The target was KLLA0F10857p from Kluyveromyces: MSAKAAGKVENGVIKHTKESEADKRKNAGHSYRRKRGRRSKAEKSVPAEKATSLEITAKSSHNENAEKKFKLRNALKLQRKAEIDQLCHLAGSDIVMLRKGQYVTTYSLTFITTDQDQNQKKVKCVFNIPVDYPQSAIKLSKPKDCSSDDPLSRIVNNFNYKSKALLKDKQPLVIQLNYLVTNWNSLQSPEYINRDTVQKNLMSKLSD

The starting nanobody, numbered sequentially along its chain, was: EVQLVESGGGLVQAGGSLRLSCVASGIDVEDAALAWYRQPPGNERDWVATILGGWELYADSVKGRFTVSRDNAKNTLYLQMNSLEPEDTATYYCWDEKRKIWGQGTLVTVSS

Structure prediction before any mutation:
Amino acid sequence: MSAKAAGKVENGVIKHTKESEADKRKNAGHSYRRKRGRRSKAEKSVPAEKATSLEITAKSSHNENAEKKFKLRNALKLQRKAEIDQLCHLAGSDIVMLRKGQYVTTYSLTFITTDQDQNQKKVKCVFNIPVDYPQSAIKLSKPKDCSSDDPLSRIVNNFNYKSKALLKDKQPLVIQLNYLVTNWNSLQSPEYINRDTVQKNLMSKLSD
Amino acid sequence: EVQLVESGGGLVQAGGSLRLSCVASGIDVEDAALAWYRQPPGNERDWVATILGGWELYADSVKGRFTVSRDNAKNTLYLQMNSLEPEDTATYYCWDEKRKIWGQGTLVTVSS
């Protein structure tokens, strides 16, 4: 009765057949199946109508709390899917799923950045969307052997700091990734967090 | 035309090592998101590893034992497989994530 229930393999291993896997079925992954055990049927069959009415009222109250938690979890999963679908629609072939893992899904994003001299550069980055997004923020990942002095390492650290605030402000994924793209150059700055903190303090004073 | 051709498979004893190659034509491996998959006999293809630029991703079952890499001058993707186990027996495929193209596969058999 443990995880050996036949056939449910399916965790975060991402499998690609020839062409179908853009849209993956989730791998609910984990053994959270404990919640099913509560649905015993309380069958007192004796005066089925009236006793059933009283038992239904009590079970109905307990089931309402469980149903509210189930509905919230489903709503968050639907929100996550809708935001990922919107992002994939807008980015087209510039976004590629690299892995559907047990705890995150991993994507690459490609875009063009323009420096001060109007030179265009093609940029690739990799980010993880937690399975419980939007409860947890997305994160950029660092490439292998990226030193702390590399501008990409600073971008990763600074965006991962900022993505928590964007999520707290309830910005959808497309807006969060647009922030990454449009602020790519400023996110390279060692002073980014300090400047962001000063700006937040100013905005807080103006709103008072 | 994009083509991916795997090689390097064979018979090896448990605990041994093997390096697979995937020679690409029609794309530059430096810029591509390329992956290794494996299909054990009678089963579906399972993801093994992906490389894109400086990023490497591994399935949990192979972390620490397998290493994906590339040689841009030879336009070749590699899979170095160490500490092989009989459960690693499979046909190994190279895959282009963006273009959705498979190679023909190379068979690896790990005997106990």

All structures and outcomes here were computed by comparing predicted complexes, and none was measured.

## Round 1: D31→E and Y58→L

Together, D31→E in CDR1 and Y58→L in CDR2 were predicted to impair binding, so the starting design remained the incumbent, the best design so far. D31 had made a backbone hydrogen bond to the target's K124, while Y58 only grazed target R99. The variant could not be placed reliably on the target, and neither substitution could be blamed alone.

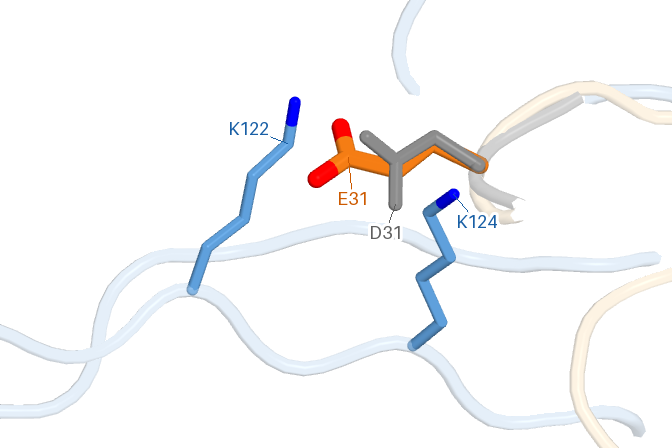
D31→E overlaid on the earlier pose near target K122 and K124, with the old side chain gray, the new one orange and target residues blue. Throughout, dashed lines are the polar contacts of just the one model drawn; a bond that most other predictions lack is treated as absent in the text.

## Round 2: T50→V and G54→F

A variant with T50→V and G54→F, both in CDR2, was predicted to bind worse and was dropped. T50 had lightly touched target L98, and the backbone of G54 had hydrogen-bonded to that of target K144. No dependable pose emerged afterward. Phenylalanine may have strained a turn suited to glycine, though the pair left that unresolved.

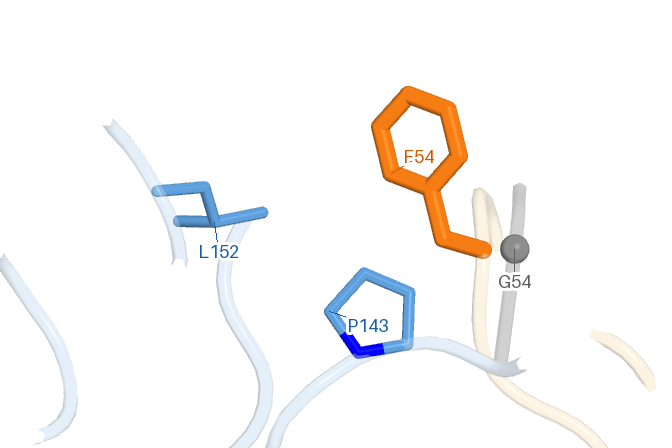
G54→F overlaid on the earlier pose, beside target P143 and L152.

## Round 3: D31→N and W95→F

Pairing D31→N with W95→F in CDR3 was predicted to impair binding, leaving the incumbent in place. The first substitution removed a negative charge near target K124, and the second shrank a ring that had rested against target H16. Either might have mattered, but the variant's placement was too uncertain to tell.

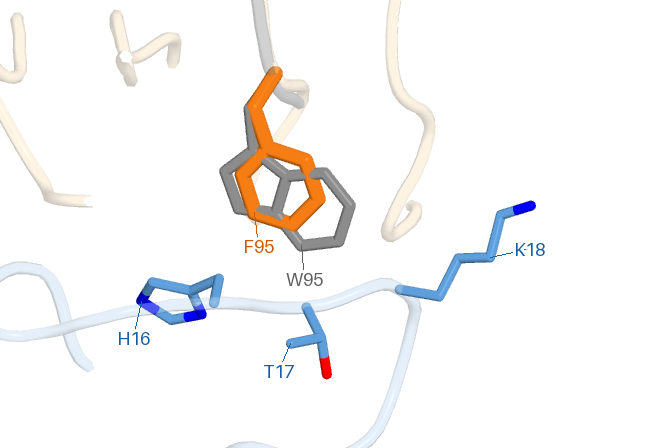
W95→F overlaid on the earlier pose, with target H16, T17 and K18.

## Round 4: K98→E

With K98→E in CDR3, the nanobody was predicted to bind better, and this variant became the incumbent. The lysine had only brushed target S93. In a shifted pose, the glutamate lay just within reach of target V96 and K124. Those contacts were faint, but trading a positive charge for a negative one near a target lysine plausibly made the two surfaces more compatible.

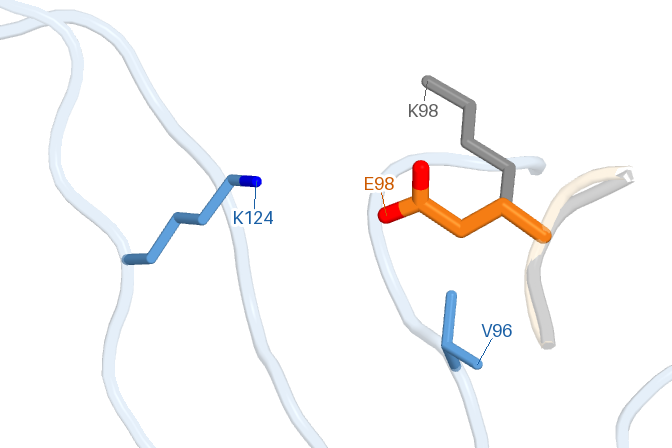
K98→E near target V96 and K124, with the old binder overlaid on the new pose.

## Round 5: E97→K

The neighboring substitution E97→K left predicted binding about the same and was not kept. The binder's E97 had skimmed target V96, M97 and L98. After a shift in pose, lysine leaned against target L98 and hydrogen-bonded to its backbone. The closer contact brought no net benefit, and the contacts alone did not show why.

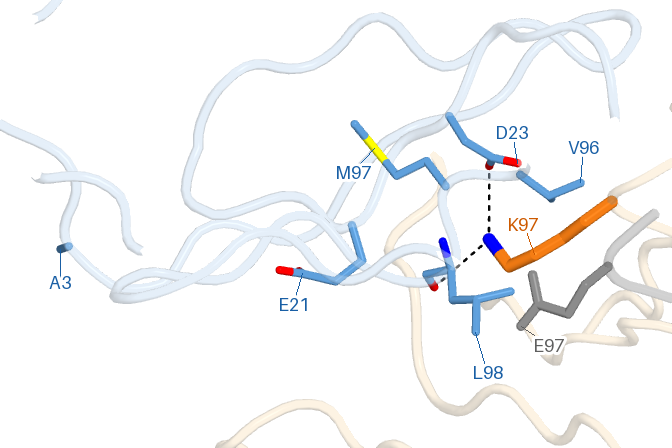
E97→K with nearby target residues, including V96, M97 and L98.

## Round 6: L57→M

L57→M in CDR2 was predicted to improve binding and joined E98 in the incumbent. Methionine covered the same target residues as leucine, L98 and T106, but the pose moved. The binder's E98 now settled against target V96, and its framework K63 no longer sat close to the like-charged target R99. The benefit may have come from this repositioning, with the more flexible side chain preserving the hydrophobic contact.

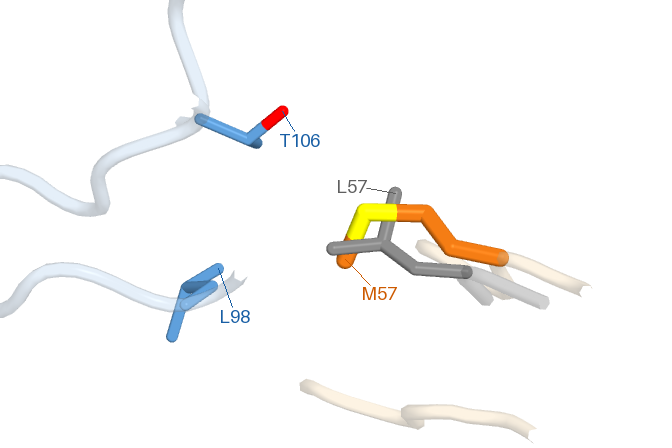
L57→M against target L98 and T106.

## Round 7: M57→S

At the same position, M57→S was predicted to make binding far worse, so methionine stayed. Where M57 had lain across target L98 and T106, the serine variant had no trustworthy pose. Serine is short and polar, which suggested that this patch needed the nonpolar bulk that leucine and methionine both supply.

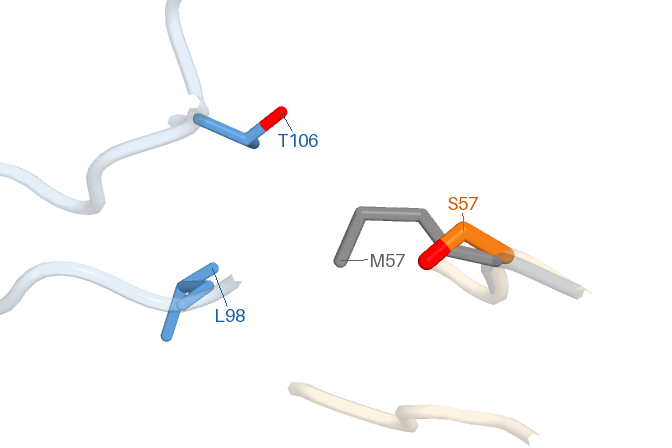
M57→S overlaid on the earlier pose, beside target L98 and T106.

## Round 8: E97→Q

The E97→Q variant was predicted to bind worse and was set aside. The binder's E97 by now rested on target L98. Glutamine kept that contact in a shifted pose and added hydrogen bonds to the backbone of target M97 and L98. An amide can donate hydrogen bonds that a carboxylate cannot, but these apparent gains did not explain the decline.

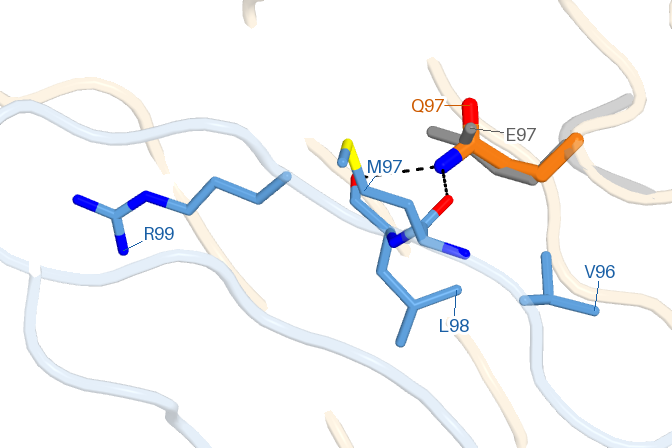
E97→Q alongside target V96, M97, L98 and R99.

## Round 9: E98→I

E98→I was predicted to impair binding severely, and the incumbent kept its glutamate. That side chain had both touched target V96 and formed a salt bridge with target K124. Isoleucine might suit the valine but cannot pair with a lysine, and the variant found no convincing pose. Since glutamate had also beaten lysine here, negative charge seemed the useful feature.

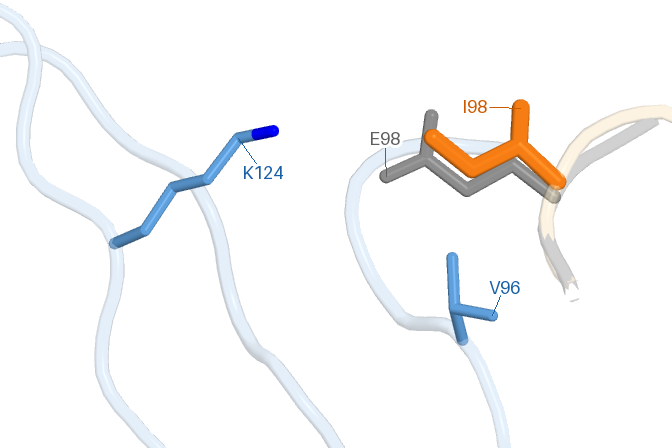
E98→I overlaid on the earlier pose, near target V96 and K124.

## Round 10: L52→F and W55→Y

Two CDR2 substitutions, L52→F and W55→Y, were together predicted to improve binding, and both were carried forward. L52 had made only glancing contact with target L98, S108, K124 and V126, whereas the larger phenylalanine pressed against S108 and K124. Y55 retained tryptophan's contacts with target C125, V126, S141, K142 and P143, including the hydrogen bond to the S141 backbone, but lost K124 and L152.

As the pose shifted, the binder's E30 took over the backbone hydrogen bond to target K124 from D31, which now formed salt bridges with target K122 and K124. Fuller packing and charge pairing could explain the gain, though this round did not separate the substitutions.

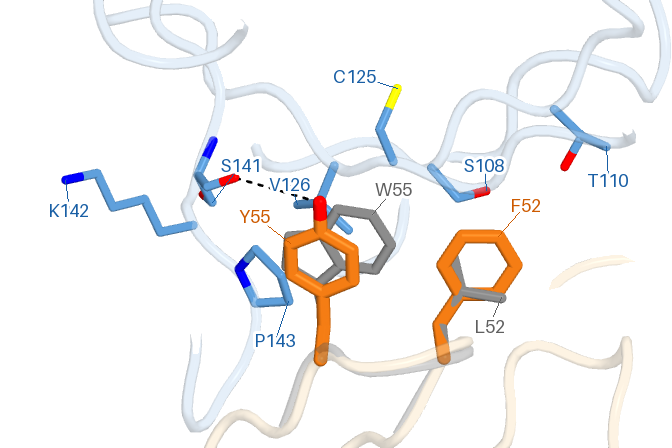
L52→F and W55→Y near target S108, T110, C125, V126 and S141 to P143, with the old binder overlaid on the new pose.

## Round 11: G54→D

Predicted binding was essentially unchanged by G54→D, so glycine was retained. The pose moved, but the main-chain hydrogen bond to target K144 survived. Such a bond needs no particular side chain, and the result suggested that glycine was not strictly required here.

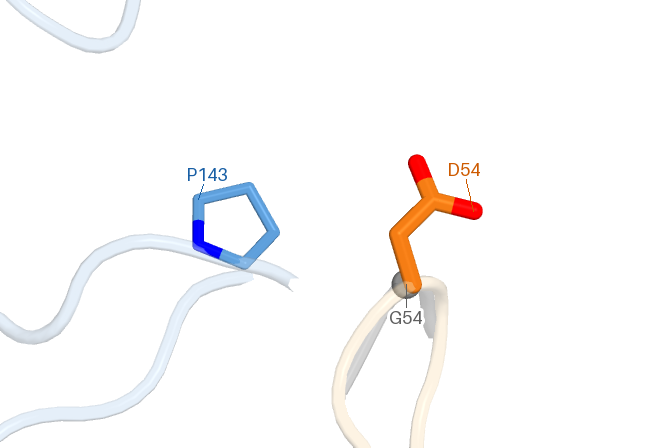
G54→D beside target P143, with the old binder overlaid on the new pose.

## Round 12: W95→E

The nanobody carrying W95→E was predicted to bind far worse and was discarded. Neither residue had a consistent target contact at this stage, so direct interactions did not explain the loss. The pose shifted, however, and the binder's M57 came away from target T106. The tryptophan may have supported the nanobody's own structure in a way that a smaller, charged residue could not.

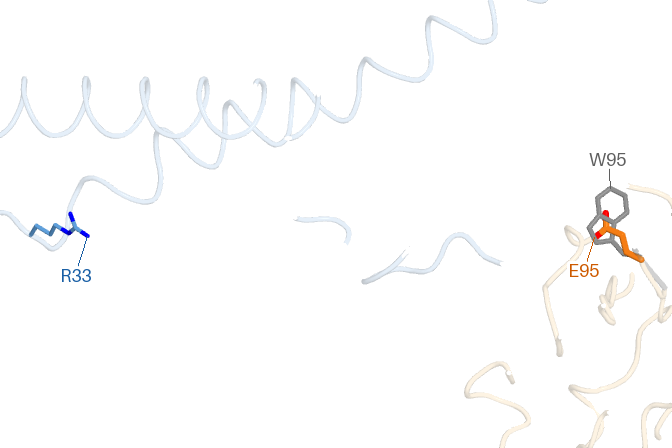
W95→E with target R33.

## Round 13: E97→Y

E97→Y made little difference to predicted binding, and the incumbent stood. Tyrosine lay against target L98, as glutamate had, and added a hydrogen bond to its backbone. In the adjusted pose, the binder's E98 also hydrogen-bonded to target S93. As with lysine and glutamine at position 97, extra hydrogen bonds did not translate into an advantage.

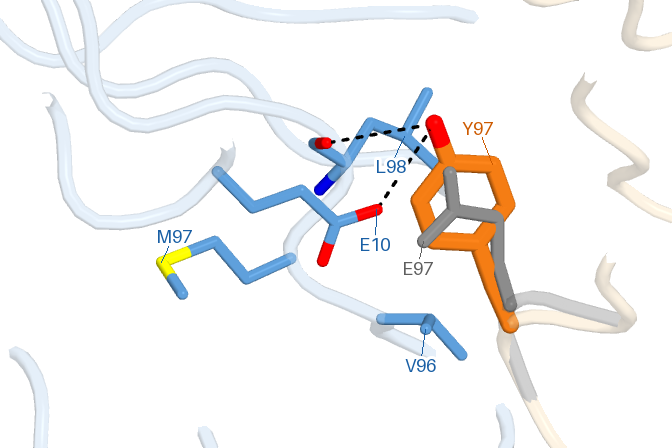
E97→Y near target E10, V96, M97 and L98, with the old binder overlaid on the new pose.

## Round 14: Y55→W and M57→L

Restoring two starting residues through Y55→W and M57→L was predicted to improve binding, giving a new incumbent that still held F52 and E98. With a shift in pose, tryptophan kept tyrosine's contacts, regained target K124 and L152, and made a further hydrogen bond to target S141. Leucine met target L98 and T106 just as methionine had. The broader reach of the indole ring was a plausible cause, but the two effects were not isolated.

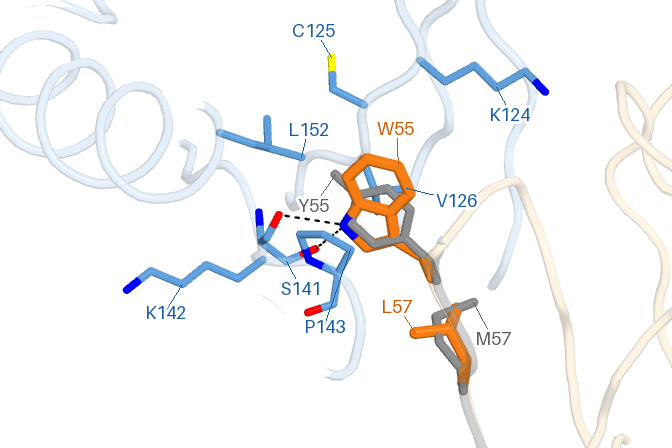
Y55→W and M57→L, with target K124 to V126, S141 to P143 and L152.

## Round 15: G53→K

G53→K in CDR2 was predicted to impair binding greatly and was rejected. Glycine had scarcely reached target K124. The new lysine lay against it, and the nanobody adopted a different pose altogether. A long side chain may have crowded the loop or altered its turn, and placing one positive charge beside another probably added to the cost.

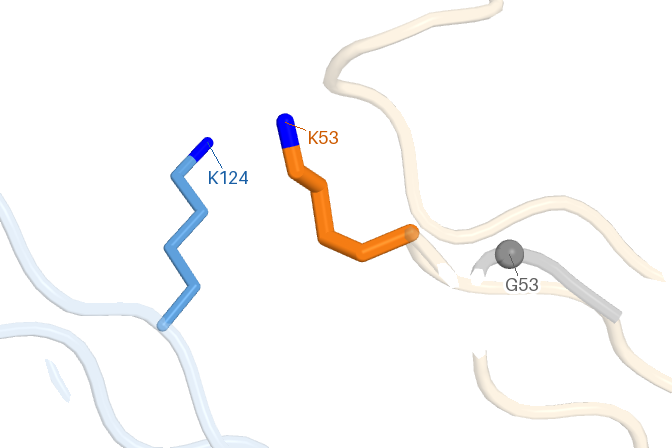
G53→K next to target K124.

## Round 16: T50→V

Tried alone, T50→V was predicted to make the nanobody bind worse, so threonine stayed. Both residues sat against target L98, but with valine the pose shifted and the binder's L57 lost its own contact with that leucine. Valine is close to threonine in size, with a methyl in place of the hydroxyl, so the hydroxyl may have helped hold CDR2 in position.

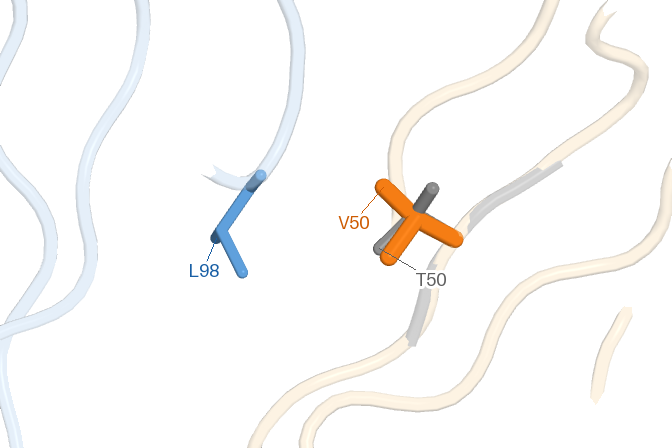
T50→V against target L98, with the old binder overlaid on the new pose.

## Round 17: A33→G and G53→N

Combining A33→G in CDR1 with G53→N gave a variant that was predicted to bind far worse and was not adopted. A33 had been in marginal contact with target L98, and G53 with target K124. No reliable pose remained. The result fitted the idea that position 53 had little room for a side chain, although a more flexible CDR1 could also have contributed.

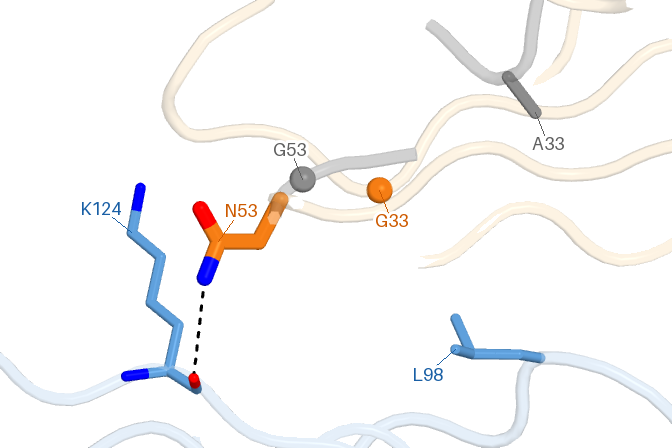
G53→N and A33→G with target L98 and K124.

## Round 18: E56→T

E56→T in CDR2 was predicted to impair binding, and the incumbent was retained. Glutamate had lain along target K144 and formed a salt bridge with it. Threonine, shorter and uncharged, hardly reached that lysine in the shifted pose. Losing both the packing and the charge pair was the likely reason.

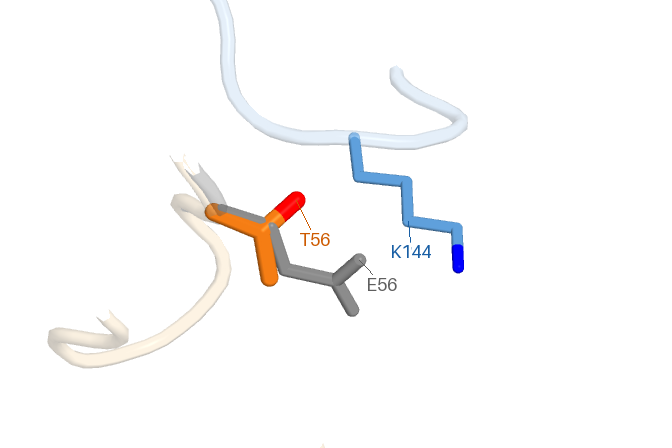
E56→T beside target K144, with the old binder overlaid on the new pose.

## The resulting design

The best design overall was the incumbent from round 14: EVQLVESGGGLVQAGGSLRLSCVASGIDVEDAALAWYRQPPGNERDWVATIFGGWELYADSVKGRFTVSRDNAKNTLYLQMNSLEPEDTATYYCWDEERKIWGQGTLVTVSS

It was predicted to bind far better than the starting nanobody, yet differed only by L52→F and K98→E. Because positions 55 and 57 had reverted, F52 alone separated it from the round 4 incumbent, which supported a contribution from the phenylalanine itself.

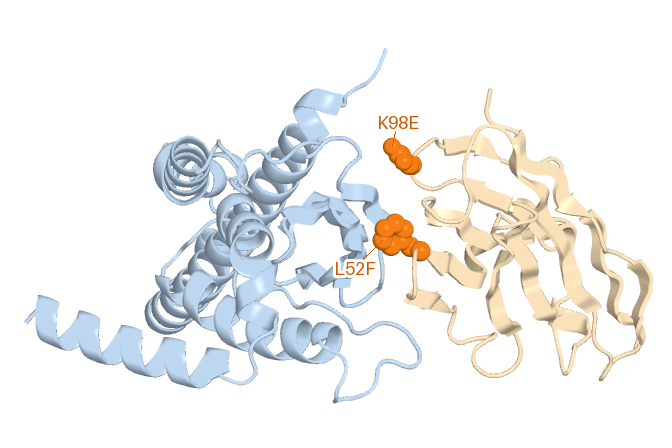
The final complex, with the target pale blue, the binder pale orange and the side chains changed by L52→F and K98→E as orange spheres.

## What this target wants from a binder

The predictions favored an interface carried largely by CDR2. They preferred an aromatic F52 against target S108, K124 and V126, alongside a large ring at 55 spanning target K124 to V126 and S141 to P143. Tyrosine was workable there, but the best design used tryptophan, which also reached target L152. The target's L98 and T106 suited leucine or methionine at binder position 57. The binder's T50 and E97 also rested on target L98, and its framework W47 lay against target R99.

Around that core, the predictions favored acidic residues facing the target's lysines: D31 for K122 and K124, and E56 for K144. Glutamate was also preferred at binder position 98, against target V96, although its salt bridge to K124 appeared only in an intermediate design.

The changes to avoid, by these predictions, were a small polar residue at 57, lysine or isoleucine at 98, valine at 50 and loss of the acid at 56. Keeping G53 and W95 was favored despite their scant direct contact with the target, while adding hydrogen bonds from position 97 brought no predicted gain.